User: A phenylalanine sits on an alanine-rich helix, flanked by acidic residues, at the site I want to bind on a thioredoxin-like fold domain-containing protein from Planctomycetota.

Target: MEVQIFGRQNCGKCSSIKHKVEHLIQKLGLGTAATMAFFDMDTADGMAEGAFYDVHEIPTTIIKENGRDLVRWDGEVPDVLELSRYFAAERQAGPARVENAC

Starting minibinder: QDLLYEVFLKLEKYSENYKGDKEKVEKMKRRLRIAKELIKKYAPDYEGDYSKAFKLIKDNIDLLSEEDKNEFKHFKSGRLFYVISLVLKKQ

This is the structural model for those sequences.
Amino acid sequence: MEVQIFGRQNCGKCSSIKHKVEHLIQKLGLGTAATMAFFDMDTADGMAEGAFYDVHEIPTTIIKENGRDLVRWDGEVPDVLELSRYFAAERQAGPARVENAC
Amino acid sequence: QDLLYEVFLKLEKYSENYKGDKEKVEKMKRRLRIAKELIKKYAPDYEGDYSKAFKLIKDNIDLLSEEDKNEFKHFKSGRLFYVISLVLKKQ
Repeated sequence: MEVQIFGRQNCGKCSSIKHKVEHLIQKLGLGTAATMAFFDMDTADGMAEGAFYDVHEIPTTIIKENGRDLVRWDGEVPDVLELSRYFAAERQAGPARVENAC
Repeated sequence: QDLLYEVFLKLEKYSENYKGDKEKVEKMKRRLRIAKELIKKYAPDYEGDYSKAFKLIKDNIDLLSEEDKNEFKHFKSGRLFYVISLVLKKQ
């Protein structure tokens, strides 16, 4: 699972979503099953990535599973409960697949 | 190097290497081509300075032909225009 966050430096909403995602990854033990990438829209790399994914406001958060967009929020910060549903599903899939003891 | 020029180069490379949705790739390639054609036609002296080129075009929109105004308007509604606007605000 990959979480893409498009934002800028000195953006309170951007910091909020970053902290929420980092917290959930840590809390749910997903350090190897989930990754977070921050794309700084003040850099050429971030701007190019954002343009390709049709980013038109910040923060924009895209959660991807196997390269496919699972959910996306444009210009808003989802609450932790809403975010946790996607991460909880990844925990069940990722750890169960790796441990595949059953 | 001009920041917007770097962004356009990176977008071209990304579009060439992207293996996913082909319609998204072709749409982005079309946007890039239109932007370059407008620069070549209306701001040829700024071919390496896209930020100044688009500022010139935007500031002189009334001098464009009606066809080119329509192309620029369609280009403005695309997500690439959001990126151009961000770069131009930094000036």

How do they meet?

Reply: Every structure and binding outcome here is a computed prediction, with nothing measured. The binder's first, second and fifth helices surround the target helix carrying Ala44, Met47, Ala48, Ala51 and Phe52. Basic binder residues pair with the target's Asp42, Asp45 and Asp54. Each swap changes the template, meaning the best binder so far.

User: Should I expect Lys10 to Tyr with Leu80 to Phe to boost binding?

Reply: No, expect a decline. Lys10, in the first helix, rests against target Ala44 and forms a salt bridge with Asp45, while Leu80, in the fifth, only grazes target Ala51. The variant cannot be placed reliably, so lost charge and added bulk both remain possible causes.

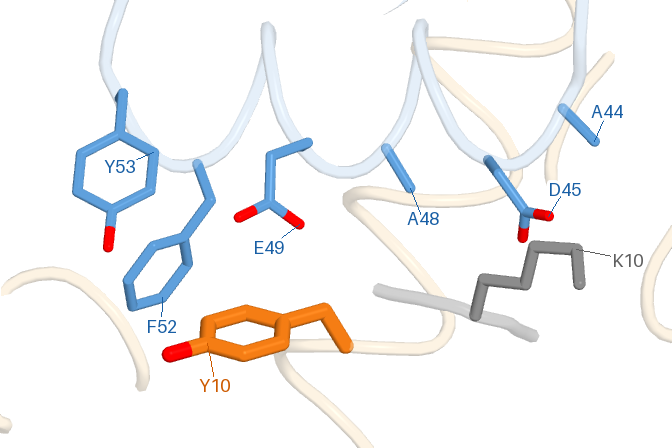
Lys10 to Tyr is overlaid on the earlier pose near target Ala44 and Asp45, with the old side chain gray, the new one orange and target residues blue. Only one of the repeated predictions is pictured each time, with dashes for its possible hydrogen bonds; the text goes by what most predictions agree on, which may be fewer bonds.

User: The Met28 to Gln variant and the template bind about equally. True or false?

Reply: False; the variant is predicted to bind better and becomes the template. In the second helix, Met28 lies against target Ala51 and Phe52. Glutamine stays against Phe52 and adds a hydrogen bond to its backbone, which probably explains the gain.

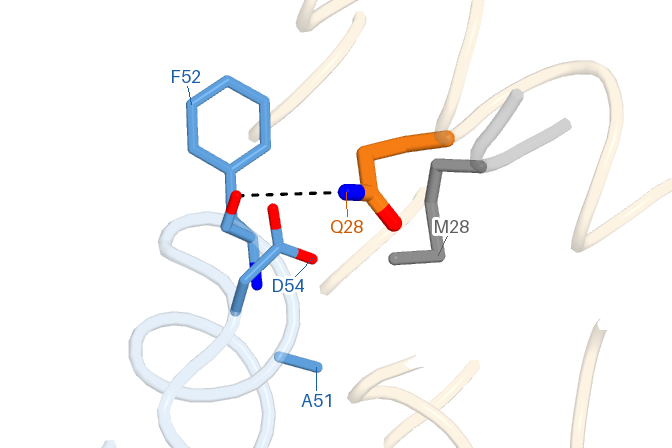
Met28 to Gln is shown beside target Ala51, Phe52 and Asp54.

User: With Tyr14 to Lys and Lys24 to Arg, does the binder still hold on as well?

Reply: Yes, and even better in the prediction, so both swaps carry forward. Position 14 trades hydrogen bonds to target Glu49 and Tyr53 for a salt bridge with Glu49, still lying along Phe52 and Tyr53. Arg24 keeps its contact with target Phe52, adds Tyr53, and pairs with Asp54 and Asp69, though it nears the positive Arg72. Both swaps suit an acidic surface, but this variant cannot separate their effects.

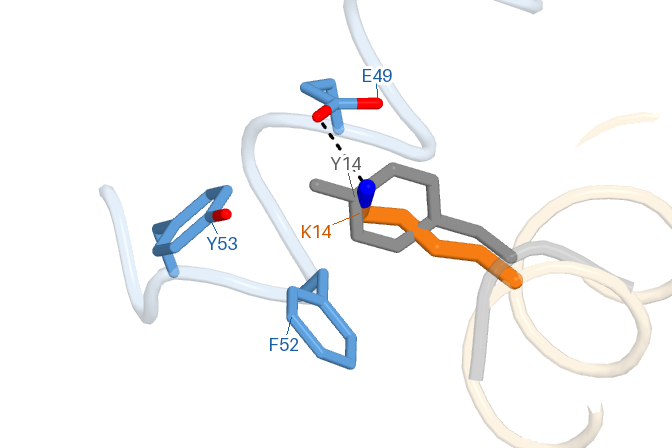
Tyr14 to Lys is shown with target Glu49, Phe52 and Tyr53.

User: If Val83 to Ala were made, would binding suffer?

Reply: No, it is expected to hold steady. Val83, in the fifth helix, covers target Met47 and Ala51, whereas alanine just brushes Met47. That packing seems dispensable, but without a gain the template keeps valine.

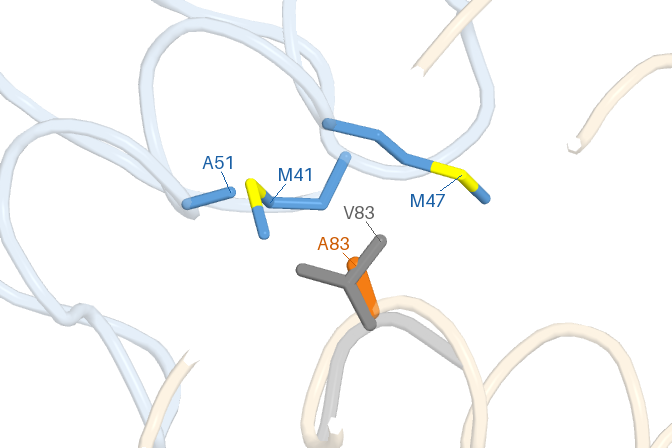
Val83 to Ala is shown near target Met41, Met47 and Ala51.

User: Should I expect a boost from Arg24 to Leu?

Reply: No, expect no change. Leucine gives up the salt bridges to target Asp54 and Asp69 but still meets Phe52 and Tyr53, and it removes the positive charge near Arg72. Covering the rings may be enough here. Arg24 stays.

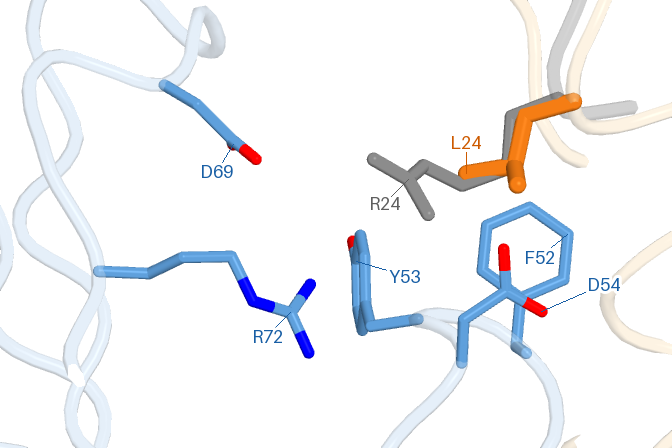
Arg24 to Leu is shown among target Phe52, Tyr53, Asp54, Asp69 and Arg72.

User: A variant with Leu3 to Tyr and Tyr82 to Ala binds about like the template. True or false?

Reply: True, they are predicted to bind about equally, and neither swap is kept. Tyr3 adds hydrogen bonds to the target backbone at Thr43 and Ala44. Ala82 loses target Val55 but retains His56. A gain might offset a loss, or both might matter little.

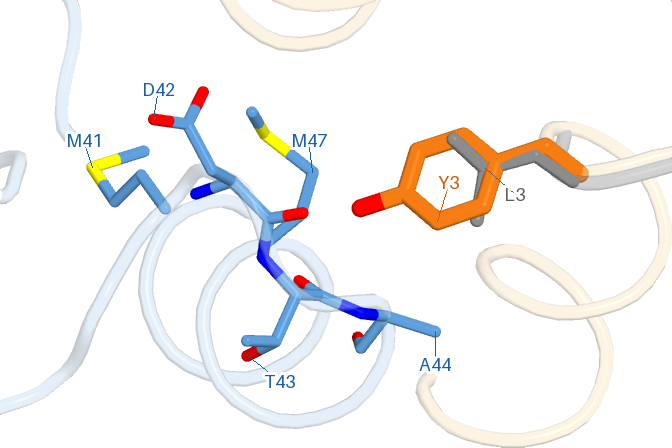
Leu3 to Tyr is shown near target Thr43, Ala44 and Met47.

User: Does a variant with Lys14 to Tyr and Lys27 to Tyr hold on as well as before?

Reply: No, it is predicted to hold on less well. Tyr14 regains hydrogen bonds to target Glu49 and Tyr53 but loses the salt bridge. In the second helix, Lys27 pairs with target Asp54, which Tyr27 hardly reaches. Losing two charge pairs is a plausible cause, though neither swap can be singled out.

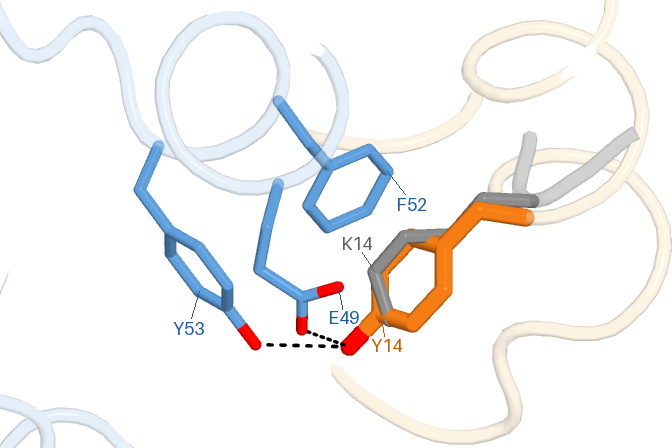
Lys14 to Tyr is shown with target Glu49, Phe52 and Tyr53.

User: Would binding suffer with Ser15 to Ala?

Reply: No, predicted binding holds steady. Either side chain only skims target Phe52 from the first helix, so there seems little to gain or lose. Serine stays.

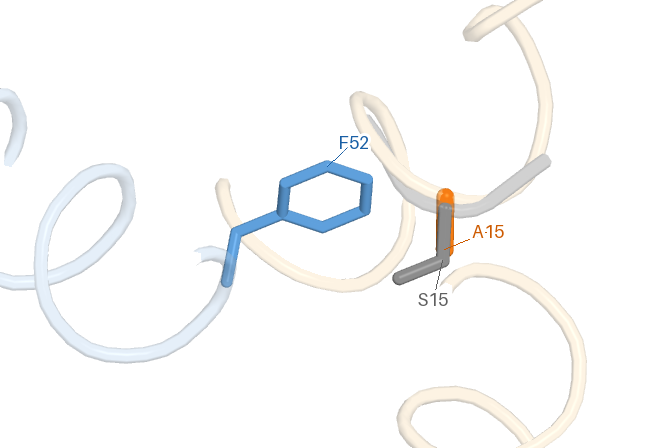
Ser15 to Ala is shown beside target Phe52.

User: Should I expect Lys10 to Glu with Tyr82 to Phe to boost binding?

Reply: No, expect a decline. Glu10 replaces the salt bridge to target Asp45 with two neighboring negative charges. Phe82 keeps target Val55 and His56 and extends to Glu57 and Ile58. Repulsion looks the likelier cause, although the swaps come together.

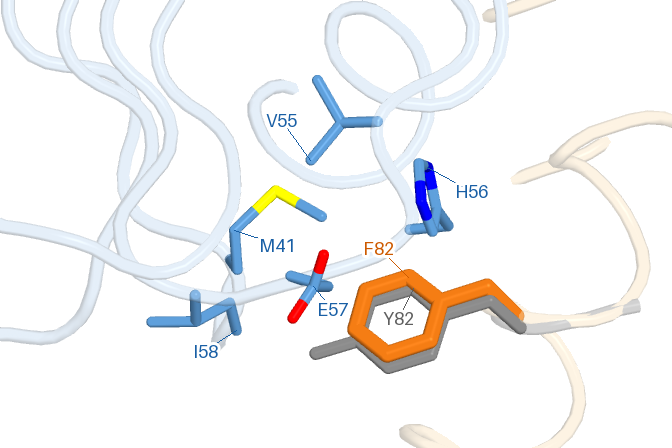
Tyr82 to Phe is shown along target Val55, His56, Glu57 and Ile58.

User: Lys90 to Leu leaves binding about the same. True or false?

Reply: True, as modelled. At the end of the fifth helix, leucine still touches target Asp42 but loses the salt bridge and the Met47 contact. It also removes a like charge near target Arg8, which may compensate. The template keeps lysine.

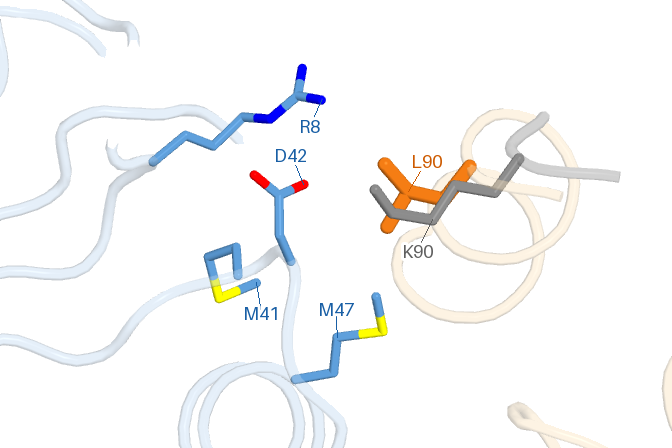
Lys90 to Leu is shown near target Arg8, Asp42 and Met47.

User: With Tyr82 to Phe alone, does the binder hold on as well?

Reply: Yes, just as well by prediction, and tyrosine stays. The ring adds contacts with target Glu57 and Ile58 to no net benefit, and the hydroxyl appears unnecessary. This points to Glu10 as the trouble in the earlier pair.

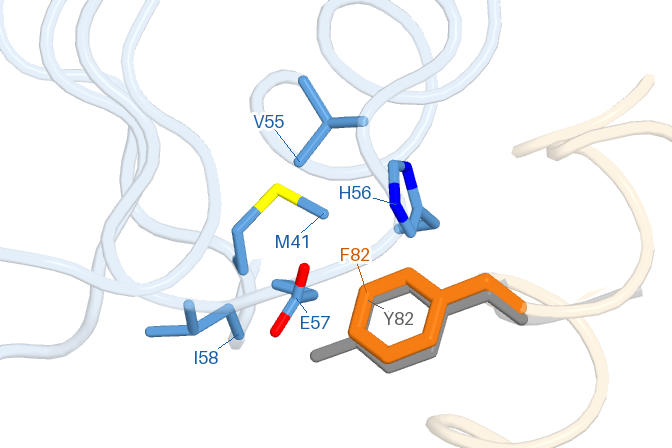
Tyr82 to Phe is shown with target Met41 and Val55 through Ile58.

User: If Lys14 to Asn joined Tyr82 to Phe, would binding suffer?

Reply: Yes, predicted binding suffers badly. Asn14 hydrogen-bonds to target Glu49 but loses the salt bridge and the packing against Glu49, Phe52 and Tyr53. Phe82 keeps target Val55 and His56. Since that swap is neutral alone, the short, uncharged asparagine is probably responsible.

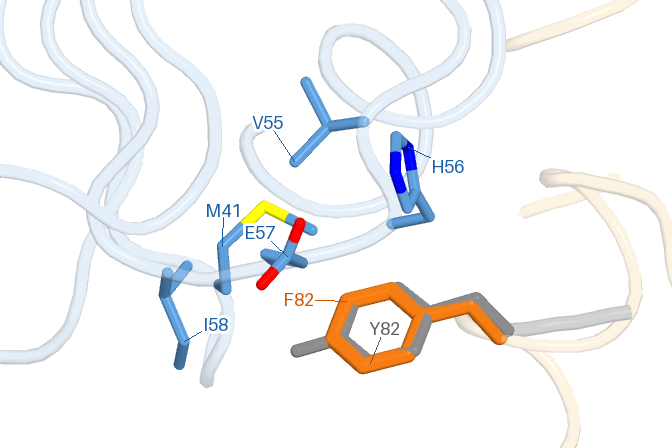
Tyr82 to Phe is shown in this paired variant near target Val55 and His56.

User: Should I expect Val7 to Glu to boost binding?

Reply: No, expect a steep decline. Val7, in the first helix, nestles among target Ala44, Met47 and Ala48. The variant has no dependable bound structure, but burying a carboxylate in that nonpolar patch would likely be costly.

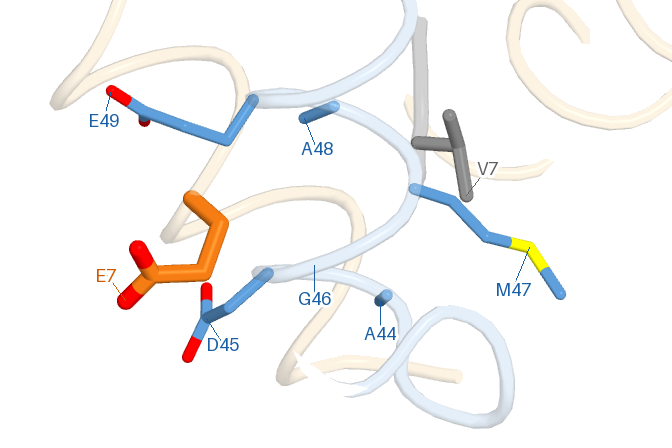
Val7 to Glu is overlaid on the earlier pose near target Ala44, Met47 and Ala48.

User: The Arg79 to Ser variant and the template bind about equally. True or false?

Reply: False; the variant is predicted to bind better and becomes the template. In the fifth helix, Arg79 stretches along target Asp54, Val55 and His56, hydrogen-bonding to His56. Serine sits against Ala51 and Asp54 and bonds to the Ala51 backbone. A small polar group may fit this spot better, with less flexibility to lose on binding.

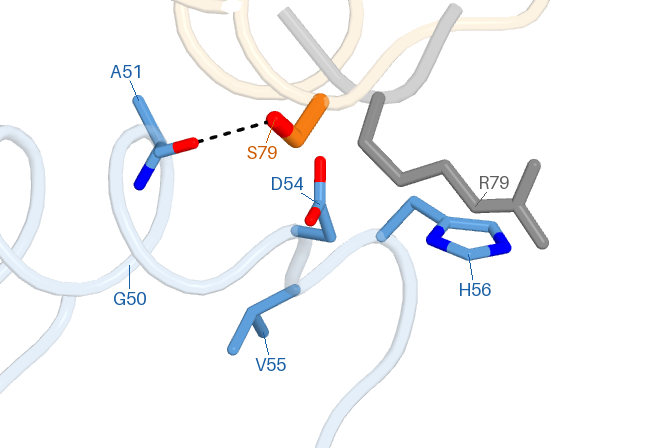
Arg79 to Ser is shown beside target Ala51, Asp54 and His56.

User: Does a variant with Lys27 to His and Tyr82 to Phe still hold on as well?

Reply: No, its modelled hold is weaker. Histidine, shorter and mostly uncharged, loses the salt bridge to target Asp54. Phe82 keeps target His56 and Glu57 and adds Ile58. Because Phe82 is neutral on the previous template, losing Lys27 is the likelier cause.

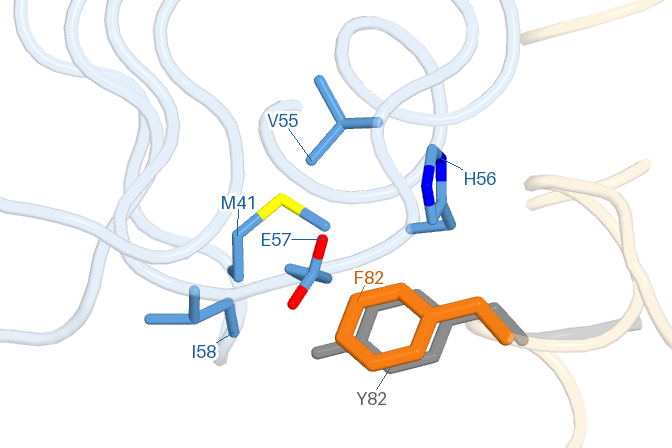
Tyr82 to Phe is shown against target His56, Glu57 and Ile58.

User: If Lys10 to Thr were made, would binding suffer?

Reply: Yes, it is expected to suffer. Threonine touches target Ala48 but gives up Ala44 and the salt bridge to Asp45. This single swap suggests that lysine's reach and charge matter even when no repulsion is introduced.

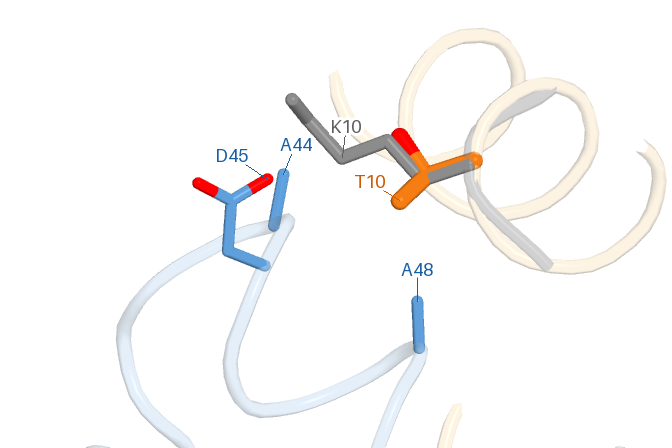
Lys10 to Thr is shown with target Ala44, Asp45 and Ala48.

User: Should I expect a boost from Tyr82 to Asn?

Reply: No, expect a decline. Tyrosine lies against target His56 and Glu57, whereas asparagine scarcely meets His56, and the binder's Val83, Leu86 and Lys90 also lose contacts. The fifth helix may sit less snugly. Ring loss alone is an incomplete explanation, since alanine is tolerated alongside Tyr3 on an earlier template.

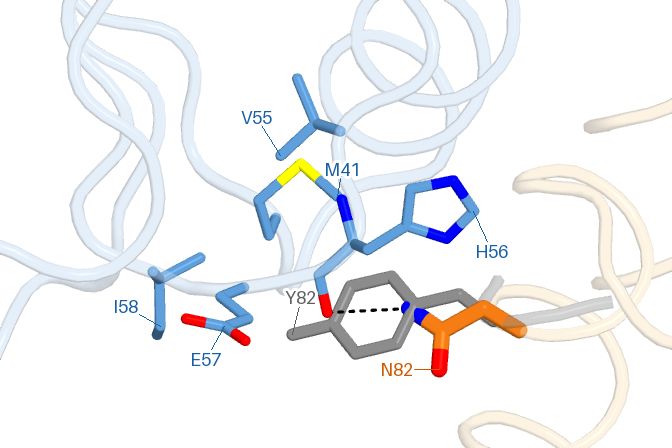
Tyr82 to Asn is shown near target His56 and Glu57.

User: Gly78 to Thr with Ser85 to Gln leaves binding about equal. True or false?

Reply: False; the variant is predicted to bind better, and both swaps are kept. Thr78, in the loop before the fifth helix, grazes target His56, where glycine has no steady contact. Neither residue at position 85 steadily touches the target. Binder Ser79 gains contact with target His56, while binder Leu86 loses target Met41. These small shifts do not clearly explain the gain or show which swap provides it.

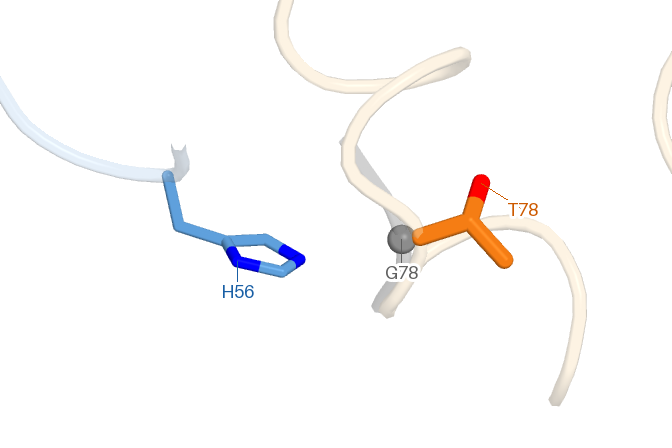
Gly78 to Thr is shown beside target His56.

User: Which design is best overall?

Reply: It combines Tyr14 to Lys, Lys24 to Arg, Met28 to Gln, Gly78 to Thr, Arg79 to Ser and Ser85 to Gln. It is predicted to bind far better than the start, with a confidently modelled interface.

Final sequence: QDLLYEVFLKLEKKSENYKGDKERVEKQKRRLRIAKELIKKYAPDYEGDYSKAFKLIKDNIDLLSEEDKNEFKHFKSTSLFYVIQLVLKKQ

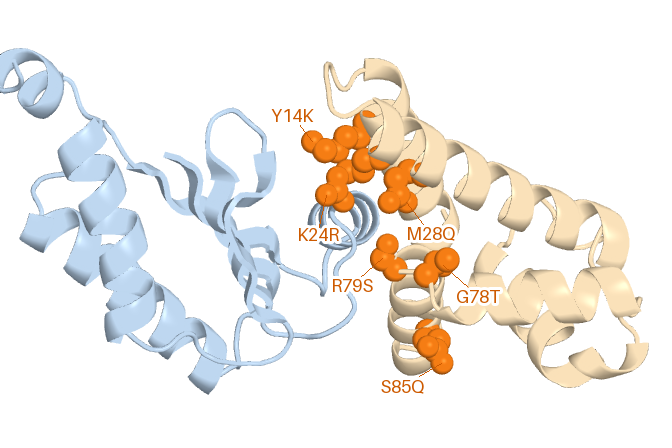
The final complex shows the target in pale blue and the binder in pale orange, with side chains that differ from the start as orange spheres.

User: So what does this target want from a binder?

Reply: The predictions favor nonpolar packing on the target helix, bordered by long, positive side chains. Binder Val7 fills the patch at target Ala44, Met47 and Ala48, while binder Leu11 covers target Ala51 and Phe52. Lysines at binder positions 10, 14 and 27 pair with target Asp45, Glu49 and Asp54 respectively, and Lys14 also lies along the target's two aromatic rings.

They also favor neutral polar groups that reach the target backbone around Ala51 and Phe52, as binder Gln28 and Ser79 do. Position 24 accepts arginine or leucine, position 82 accepts tyrosine or phenylalanine, and Thr78 and Gln85 are supported only as a pair. The predictions argue against an acid at position 7 or 10, asparagine at 82, and shortening or neutralizing those three lysines.